Designing a minibinder against a Piscirickettsia salmonis protein

An aspartate juts from a helix of the nucleotidyltransferase substrate binding protein of Piscirickettsia salmonis, with a nonpolar patch on one side and lysines on the other. This surface is the target for a 69-residue minibinder. All structures here are computed, and every change in binding is a prediction rather than a measurement.

Target sequence: MTQNQNRPRWVESLENYSKALDSLNKVVELSQQKTLSEFERDSLIKRFEFTYEEAVKTLTRYLEYEGHHDLKGSRTAFRRGVKINLLTDGQDWMDMIECRNAGAHNYSDVKAEKISEKVLNTFYPMLVDFKKKLSDLMEDKG

Starting binder: MSAESRERMEKLLRGFVRAYARRNPVRKVDDEEVERFFREYMGIPDSPEAREIARRLLERLAAERAAAQ

Predicted starting complex, target first:
Amino acid sequence: MTQNQNRPRWVESLENYSKALDSLNKVVELSQQKTLSEFERDSLIKRFEFTYEEAVKTLTRYLEYEGHHDLKGSRTAFRRGVKINLLTDGQDWMDMIECRNAGAHNYSDVKAEKISEKVLNTFYPMLVDFKKKLSDLMEDKG
Amino acid sequence: MSAESRERMEKLLRGFVRAYARRNPVRKVDDEEVERFFREYMGIPDSPEAREIARRLLERLAAERAAAQ
């Protein structure tokens, strides 16, 4: 029995990113059926935060796999990704960092509502697109 | 579908159209372009209503790009 023991670490992280994205998708799909309640909105934001963390981990591991090192935190990883044309529109990615940090302090209904709107309409499609791009890169490696 | 449901769908589709267009030129919006869009992102709801909305969004984007050149 052959195990895929030589898989790059970013491919392993991509699996976790995919699982996180599937979890986030469930609340996004619910948002297409109804206006989300406060609890559902909080769940959306929390699942976005988890998905964001897995995306950053995967991005960092991919960049390291490609020979980039000394990546200190998510801002550096995103800037590097844009520089090498792995990511498009660096400002939208920086906005995501800001919203992720704001979500950790979810103490206002108005703030949570604004964050959830950005997640639904901007960040979730960006995260889906990035996962697609990484999946395509994995197939090319095959 | 209700007006509220259509609005939520359009907002989500606009996000996907924006992401798609950053990697694809989107110059001529025919049936094949719409099909390519829905194949690109497997998680997007695919219905006659969604396809009509996506087509209009892609056409608007293509027109905006033509006007900007």

That aspartate is the target's D129. The binder lays its first helix across the site, and its second helix and the following loop also approach D129. Each step edits the parent sequence, meaning the best binder so far, and is judged against it.

Q: Binder R23, on the first helix, forms a salt bridge with target D129. Binder E40, on the second, lies near that same acid and touches target K132. What does R23D+E40Y do?

A: The variant is predicted to bind worse, and has no reliable placement on the target. Putting an acid where arginine paired with D129 probably brings repulsion.

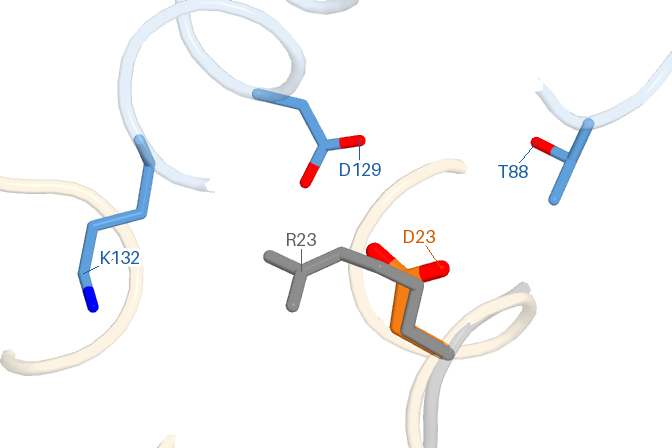
R23D overlaid on the parent's pose near target D129 and K132, with the old side chain gray, the new one orange and target residues blue. Throughout, dashed lines are the polar contacts of just the one model drawn; only those that persist from model to model count as bonds in the text.

Q: Binder L12 rests on target V28 and Q32, E40 sits near target D129, and the loop residue G43 grazes target N25. How does L12F+E40K+G43L fare?

A: A predicted loss, with no dependable structure to explain it. Phenylalanine may crowd the leucine's niche, or the loop may miss its flexible glycine.

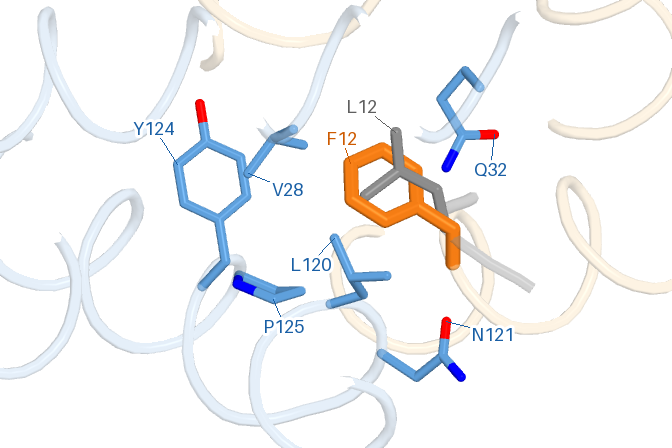
L12F beside target V28, Q32 and Y124.

Q: Binder R18 pairs with target D89 and D92, while Y41, in the loop, lies on target V128 and hydrogen-bonds to D129. What follows from R18H+Y41W?

A: This pair is predicted to bind worse, and its position is uncertain. Histidine is short and mostly neutral, and tryptophan lacks tyrosine's hydroxyl, so both polar links may suffer.

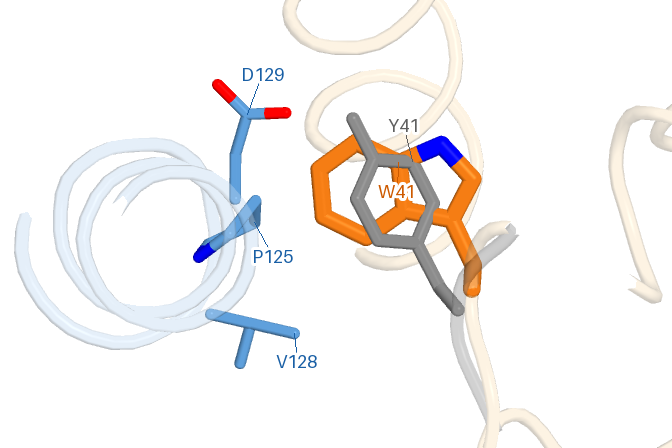
Y41W overlaid on the parent's pose near target V128 and D129.

Q: Binder R23 and Y41 both engage target D129. What happens with R23L+Y41R?

A: Predicted binding is about unchanged, so the parent sequence stays. L23 only brushes target K133, but R41 takes up a salt bridge with D129. Binder A19, Y20 and M42 gain contacts with target P125, D129 and L21, respectively. The aspartate seems able to accept its positive partner from either position.

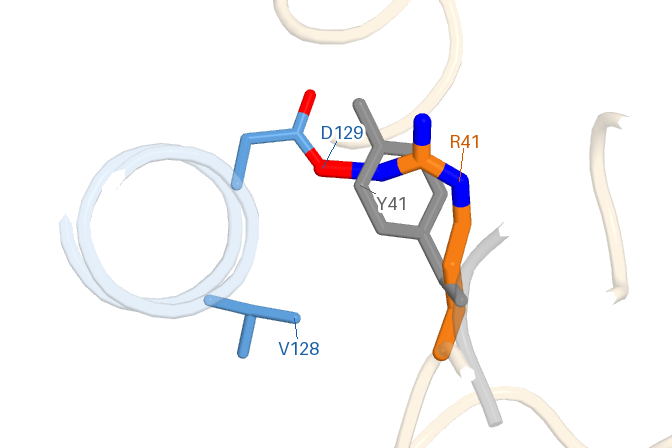
Y41R beside target V128 and D129.

Q: Binder G15 skims target N121 and P125. R18 and R22 both pair with target D89 and D92, and R22 also leans on T88. What of G15A+R18E+R22E?

A: The result is a large predicted loss, without a trustworthy pose. The likeliest cause is that two glutamates now face two aspartates, turning attraction into repulsion.

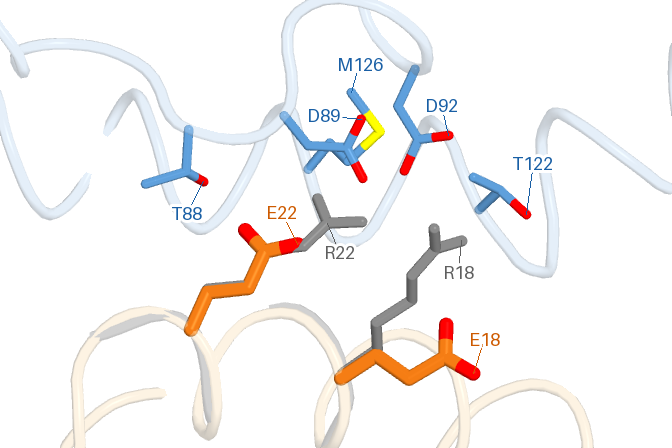
R22E and R18E overlaid on the parent's pose near target D89 and D92.

Q: Binder K11 touches target N121, L12 sits on target V28 and Q32, and R23 pairs with target D129. How does K11I+L12Y+R23Q compare?

A: It is predicted to bind much worse and finds no convincing placement. A bulky polar ring may fit poorly at 12, while the salt bridge from 23 goes with no evident substitute.

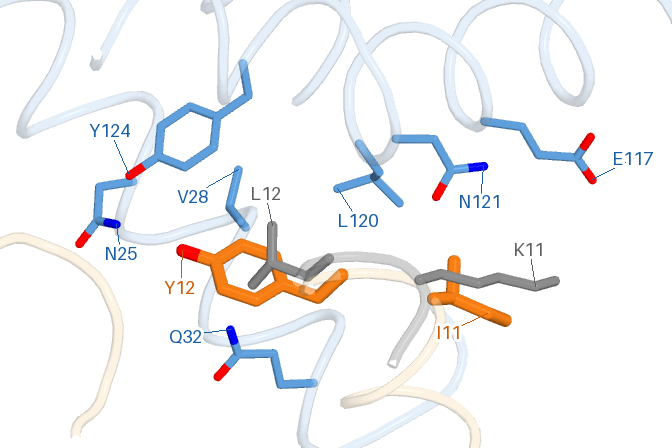
L12Y and K11I near target V28, Q32 and N121.

Q: On the first helix, binder S5 barely reaches target Q32, R18 pairs with target D89 and D92, and A19 rests on target D129. What does S5D+R18L+A19F bring?

A: A predicted loss, with the docking unresolved. Phenylalanine may be too large for a spot so close to the target helix, and leucine cannot pair with acids.

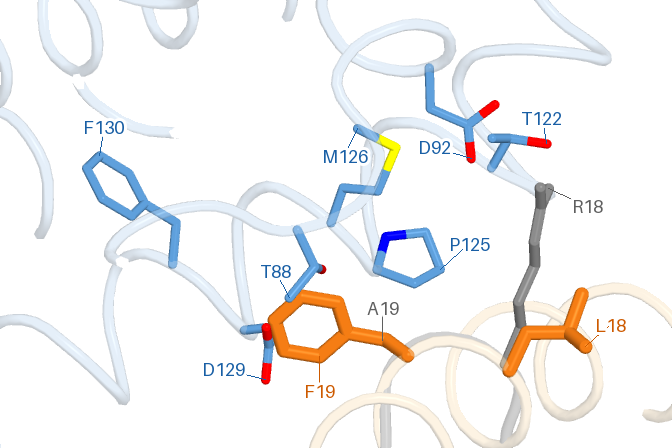
A19F and R18L overlaid on the parent's pose near target D92, P125 and D129.

Q: Binder F16 covers target Y124, P125 and V128, and R18 reaches target D89 and D92. What is the effect of F16Y+R18Y?

A: The variant is predicted to bind far worse, with no credible pose. Pushing a hydroxyl into the nonpolar patch could be costly, though the charge at 18 disappears too.

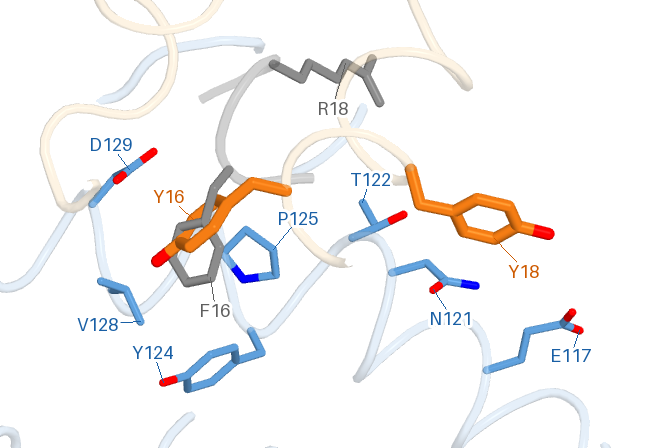
F16Y and R18Y near target Y124, P125 and V128.

Q: Binder A19 rests on target D129, and the loop residue M42 makes no lasting target contact. How does A19V+M42P do?

A: It gives a large predicted gain and becomes the parent sequence. V19 touches target P125 and M126 as well as D129. P42 stays off the target, and binder Y41 slips off V128. Valine plausibly fills space that alanine left empty, while proline may stiffen the loop; the step cannot divide the credit.

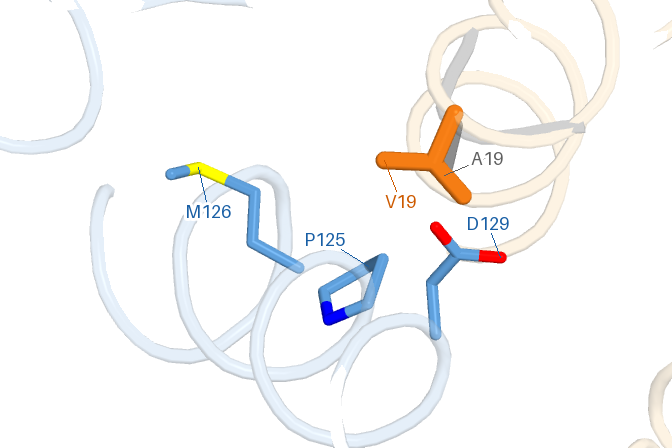
A19V beside target P125, M126 and D129.

Q: Binder L12 now touches target V28, Q32 and Y124, and V19 lies on target P125, M126 and D129. What about L12F+V19L?

A: This is predicted to bind worse. Both residues keep those neighbors, and F12 adds a backbone-mediated hydrogen bond with target N121. However, binder R8 leaves target K34 and binder R22 loses its bridge to D92. The larger side chains may nudge the helix out of place.

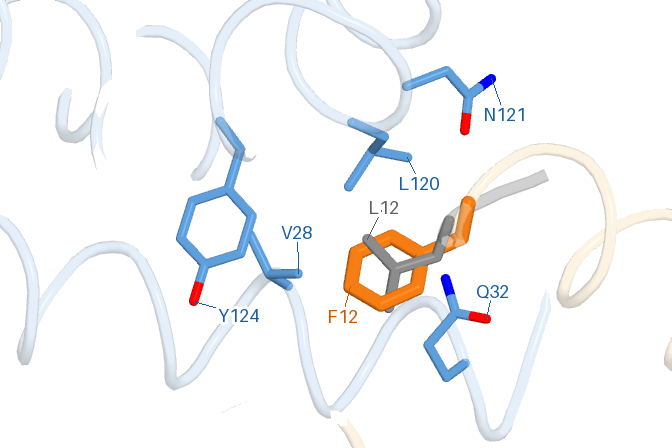
L12F beside target V28, Q32, N121 and Y124.

Q: Binder R8 hydrogen-bonds to the backbone of target S31 and lies against K34, while V19 sits on target P125, M126 and D129. What does R8Q+V19N do?

A: A large predicted loss follows, and the placement becomes unreliable. Asparagine is near valine in size but polar, probably a poor match for proline and methionine. The shorter side chain at 8 may contribute.

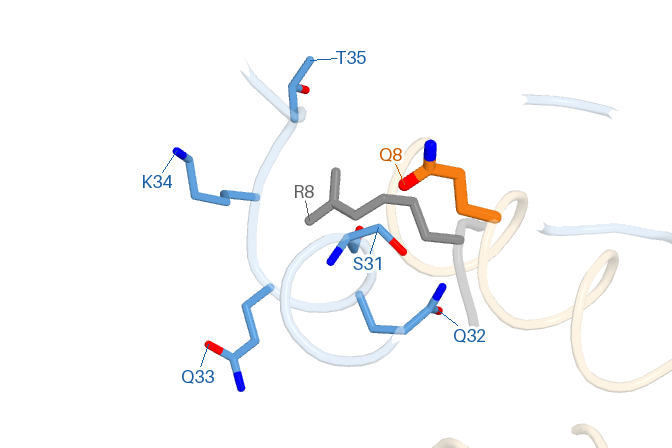
R8Q near target S31 and K34.

Q: Binder R8 meets target S31 and K34, G15 skims target N121 and P125, and E40 lies near target D129. How does R8E+G15W+E40I turn out?

A: It is predicted to bind much worse, with no settled pose. A reasonable suspect is tryptophan, since the glycine it replaces seems to leave little room against the target.

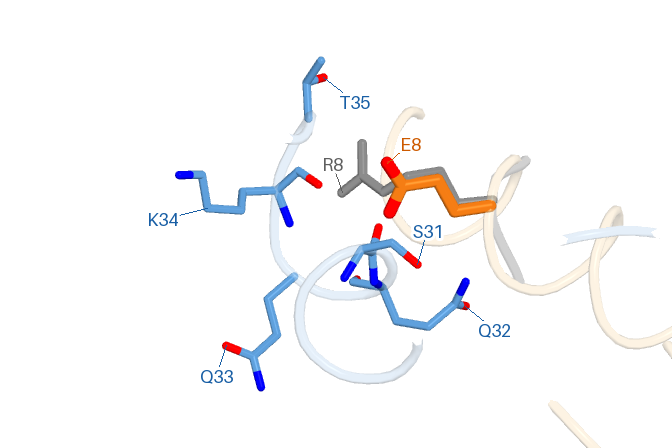
R8E overlaid on the parent's pose near target S31 and K34.

Q: Besides R8's contacts with target S31 and K34, binder M9 has a backbone-mediated hydrogen bond with target Q32, and R18 pairs with target D89 and D92. What comes of R8E+M9F+R18M?

A: There is no clear predicted change, and the parent sequence is kept. E8 only grazes target S31 and Q32, F9 keeps the hydrogen bond, and M18 makes no stable contact. Binder R23 gains contacts with target L86 and K133, and E40 moves away from D129, perhaps compensating. Neither R8 nor R18 seems indispensable here, which adds to the suspicion on G15W or E40I in the previous step.

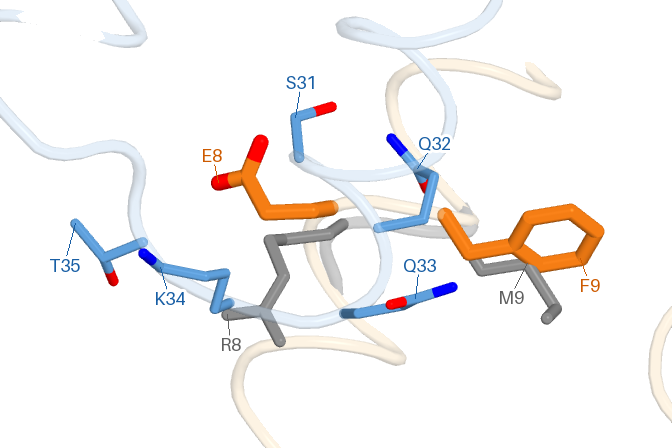
R8E and M9F near target S31, Q32 and K34.

Q: In this parent, binder K11 pairs with target E117, L12 touches target V28, Q32 and Y124, and E40 is near target D129. What does K11F+L12H+E40D yield?

A: A predicted loss, despite new contacts. F11 meets target L120 and N121, H12 hydrogen-bonds to target S31, and D40 pairs with target K132. Binder R8 shifts from S31 to Q32 and Q33. Giving up the E117 bridge and leucine's nonpolar fit may outweigh these additions.

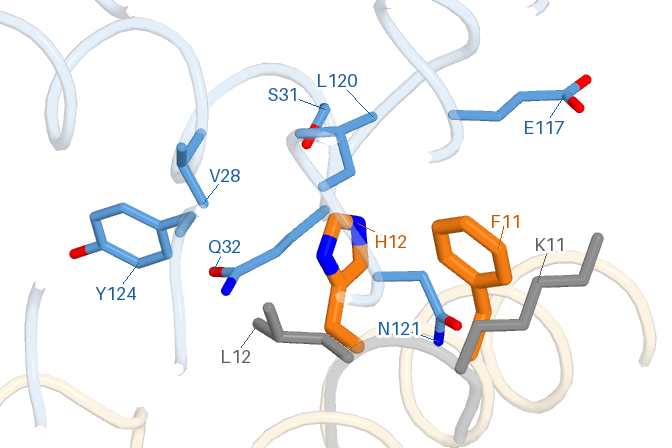
L12H and K11F near target V28, S31, E117 and N121.

Q: Binder L12 lies on target V28, Q32 and Y124, while R23 and Y41 both hold target D129. How does L12F+R23K+Y41V fare?

A: It is predicted to bind far worse. F12 keeps the same neighbors and K23 keeps the salt bridge, but V41 loses steady contact. Binder P42 settles onto target V128, and R22 leaves target T88. Losing tyrosine's hydrogen bond with nothing in its place may matter, as may the bulk at 12.

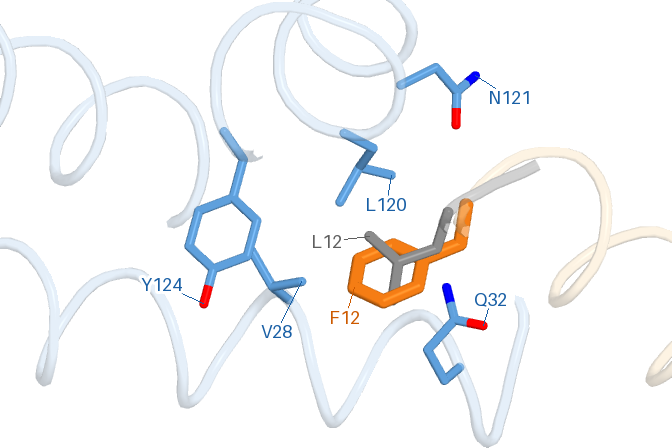
L12F beside target V28, Q32 and Y124.

Q: Binder R8 reaches target S31 and K34, and M9 has its backbone-mediated bond with target Q32. What happens with R8S+M9Y?

A: The prediction is a loss. S8 hydrogen-bonds to Q32 instead, and Y9 keeps the existing bond. Since the similar E8 and F9 were tolerated in another combination, the contacts offer no clear explanation.

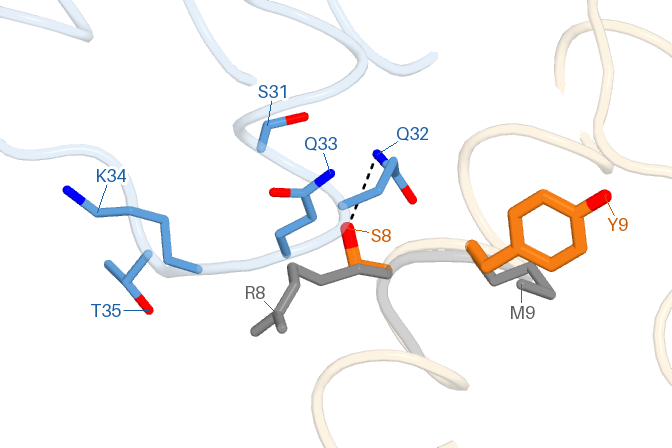
R8S and M9Y near target S31, Q32 and K34.

Q: Binder M9 bonds with target Q32, F38 on the second helix makes no lasting target contact, and E40 lies near the like-charged target D129. What does M9A+F38Y+E40T do?

A: The variant is predicted to bind better and becomes the parent sequence. A9 keeps the bond, Y38 stays off the target, and T40 rests on target K132. Binder R8 gains contact with target Q32, and R23 with target T88 and the L86 backbone. A small neutral residue at 40 may relieve repulsion from D129, although no edit is isolated.

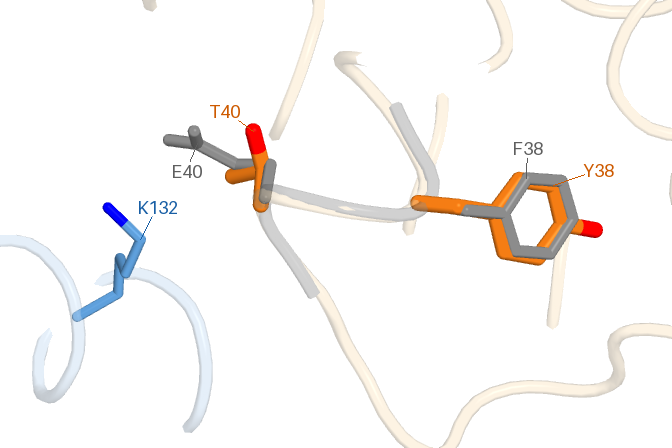
E40T and F38Y, with target K132.

Q: Binder R23 now pairs with target D129, hydrogen-bonds to the L86 backbone and touches T88 and the like-charged K133. Y41 hydrogen-bonds to target D129. What follows from R23H+Y41W?

A: This is predicted to bind worse. H23 has only a hydrogen bond to D129, and W41 lies on target V128 instead of the aspartate. Histidine apparently lacks the reach and charge to replace arginine's network, and tryptophan does not make up for it.

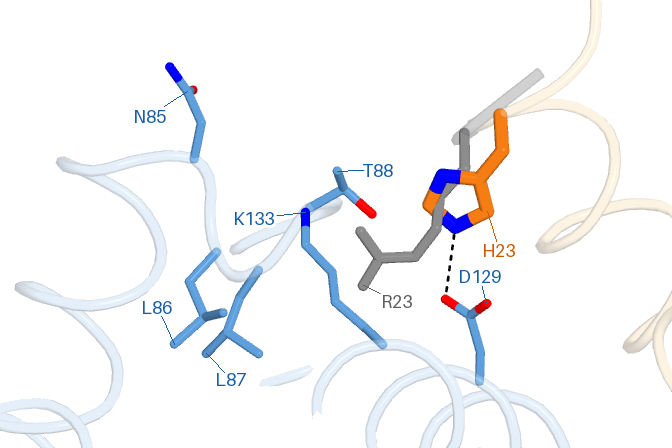
R23H near target L86, T88, D129 and K133.

The best design overall carries M9A+A19V+F38Y+E40T+M42P. It is predicted to bind far better than the start, and its interface is modelled with confidence.

Final binder: MSAESRERAEKLLRGFVRVYARRNPVRKVDDEEVERFYRTYPGIPDSPEAREIARRLLERLAAERAAAQ

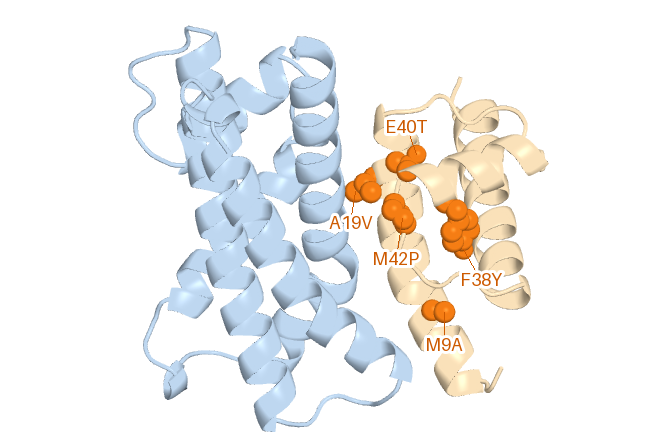
The final complex, with the target pale blue, the binder pale orange and side chains that differ from the start as orange spheres.

The predictions favor a first helix with closely fitted nonpolar side chains: leucine at binder position 12 against target V28 and Q32, phenylalanine at 16 over target Y124, P125 and V128, and valine at 19 against target P125 and M126. They also favor partners for the target's acids, with binder R23 and Y41 on D129, R22 and R18 on D89 and D92, and a small neutral residue at 40. Binder R8 and R18 appear more replaceable.

Because edits always came in groups, the cautions are inferences. The predictions disfavor acids facing the target's aspartates, rings at 12, added bulk at 15, polar groups at 16, large or polar replacements for V19, and weakening the hold on D129 without supplying another partner.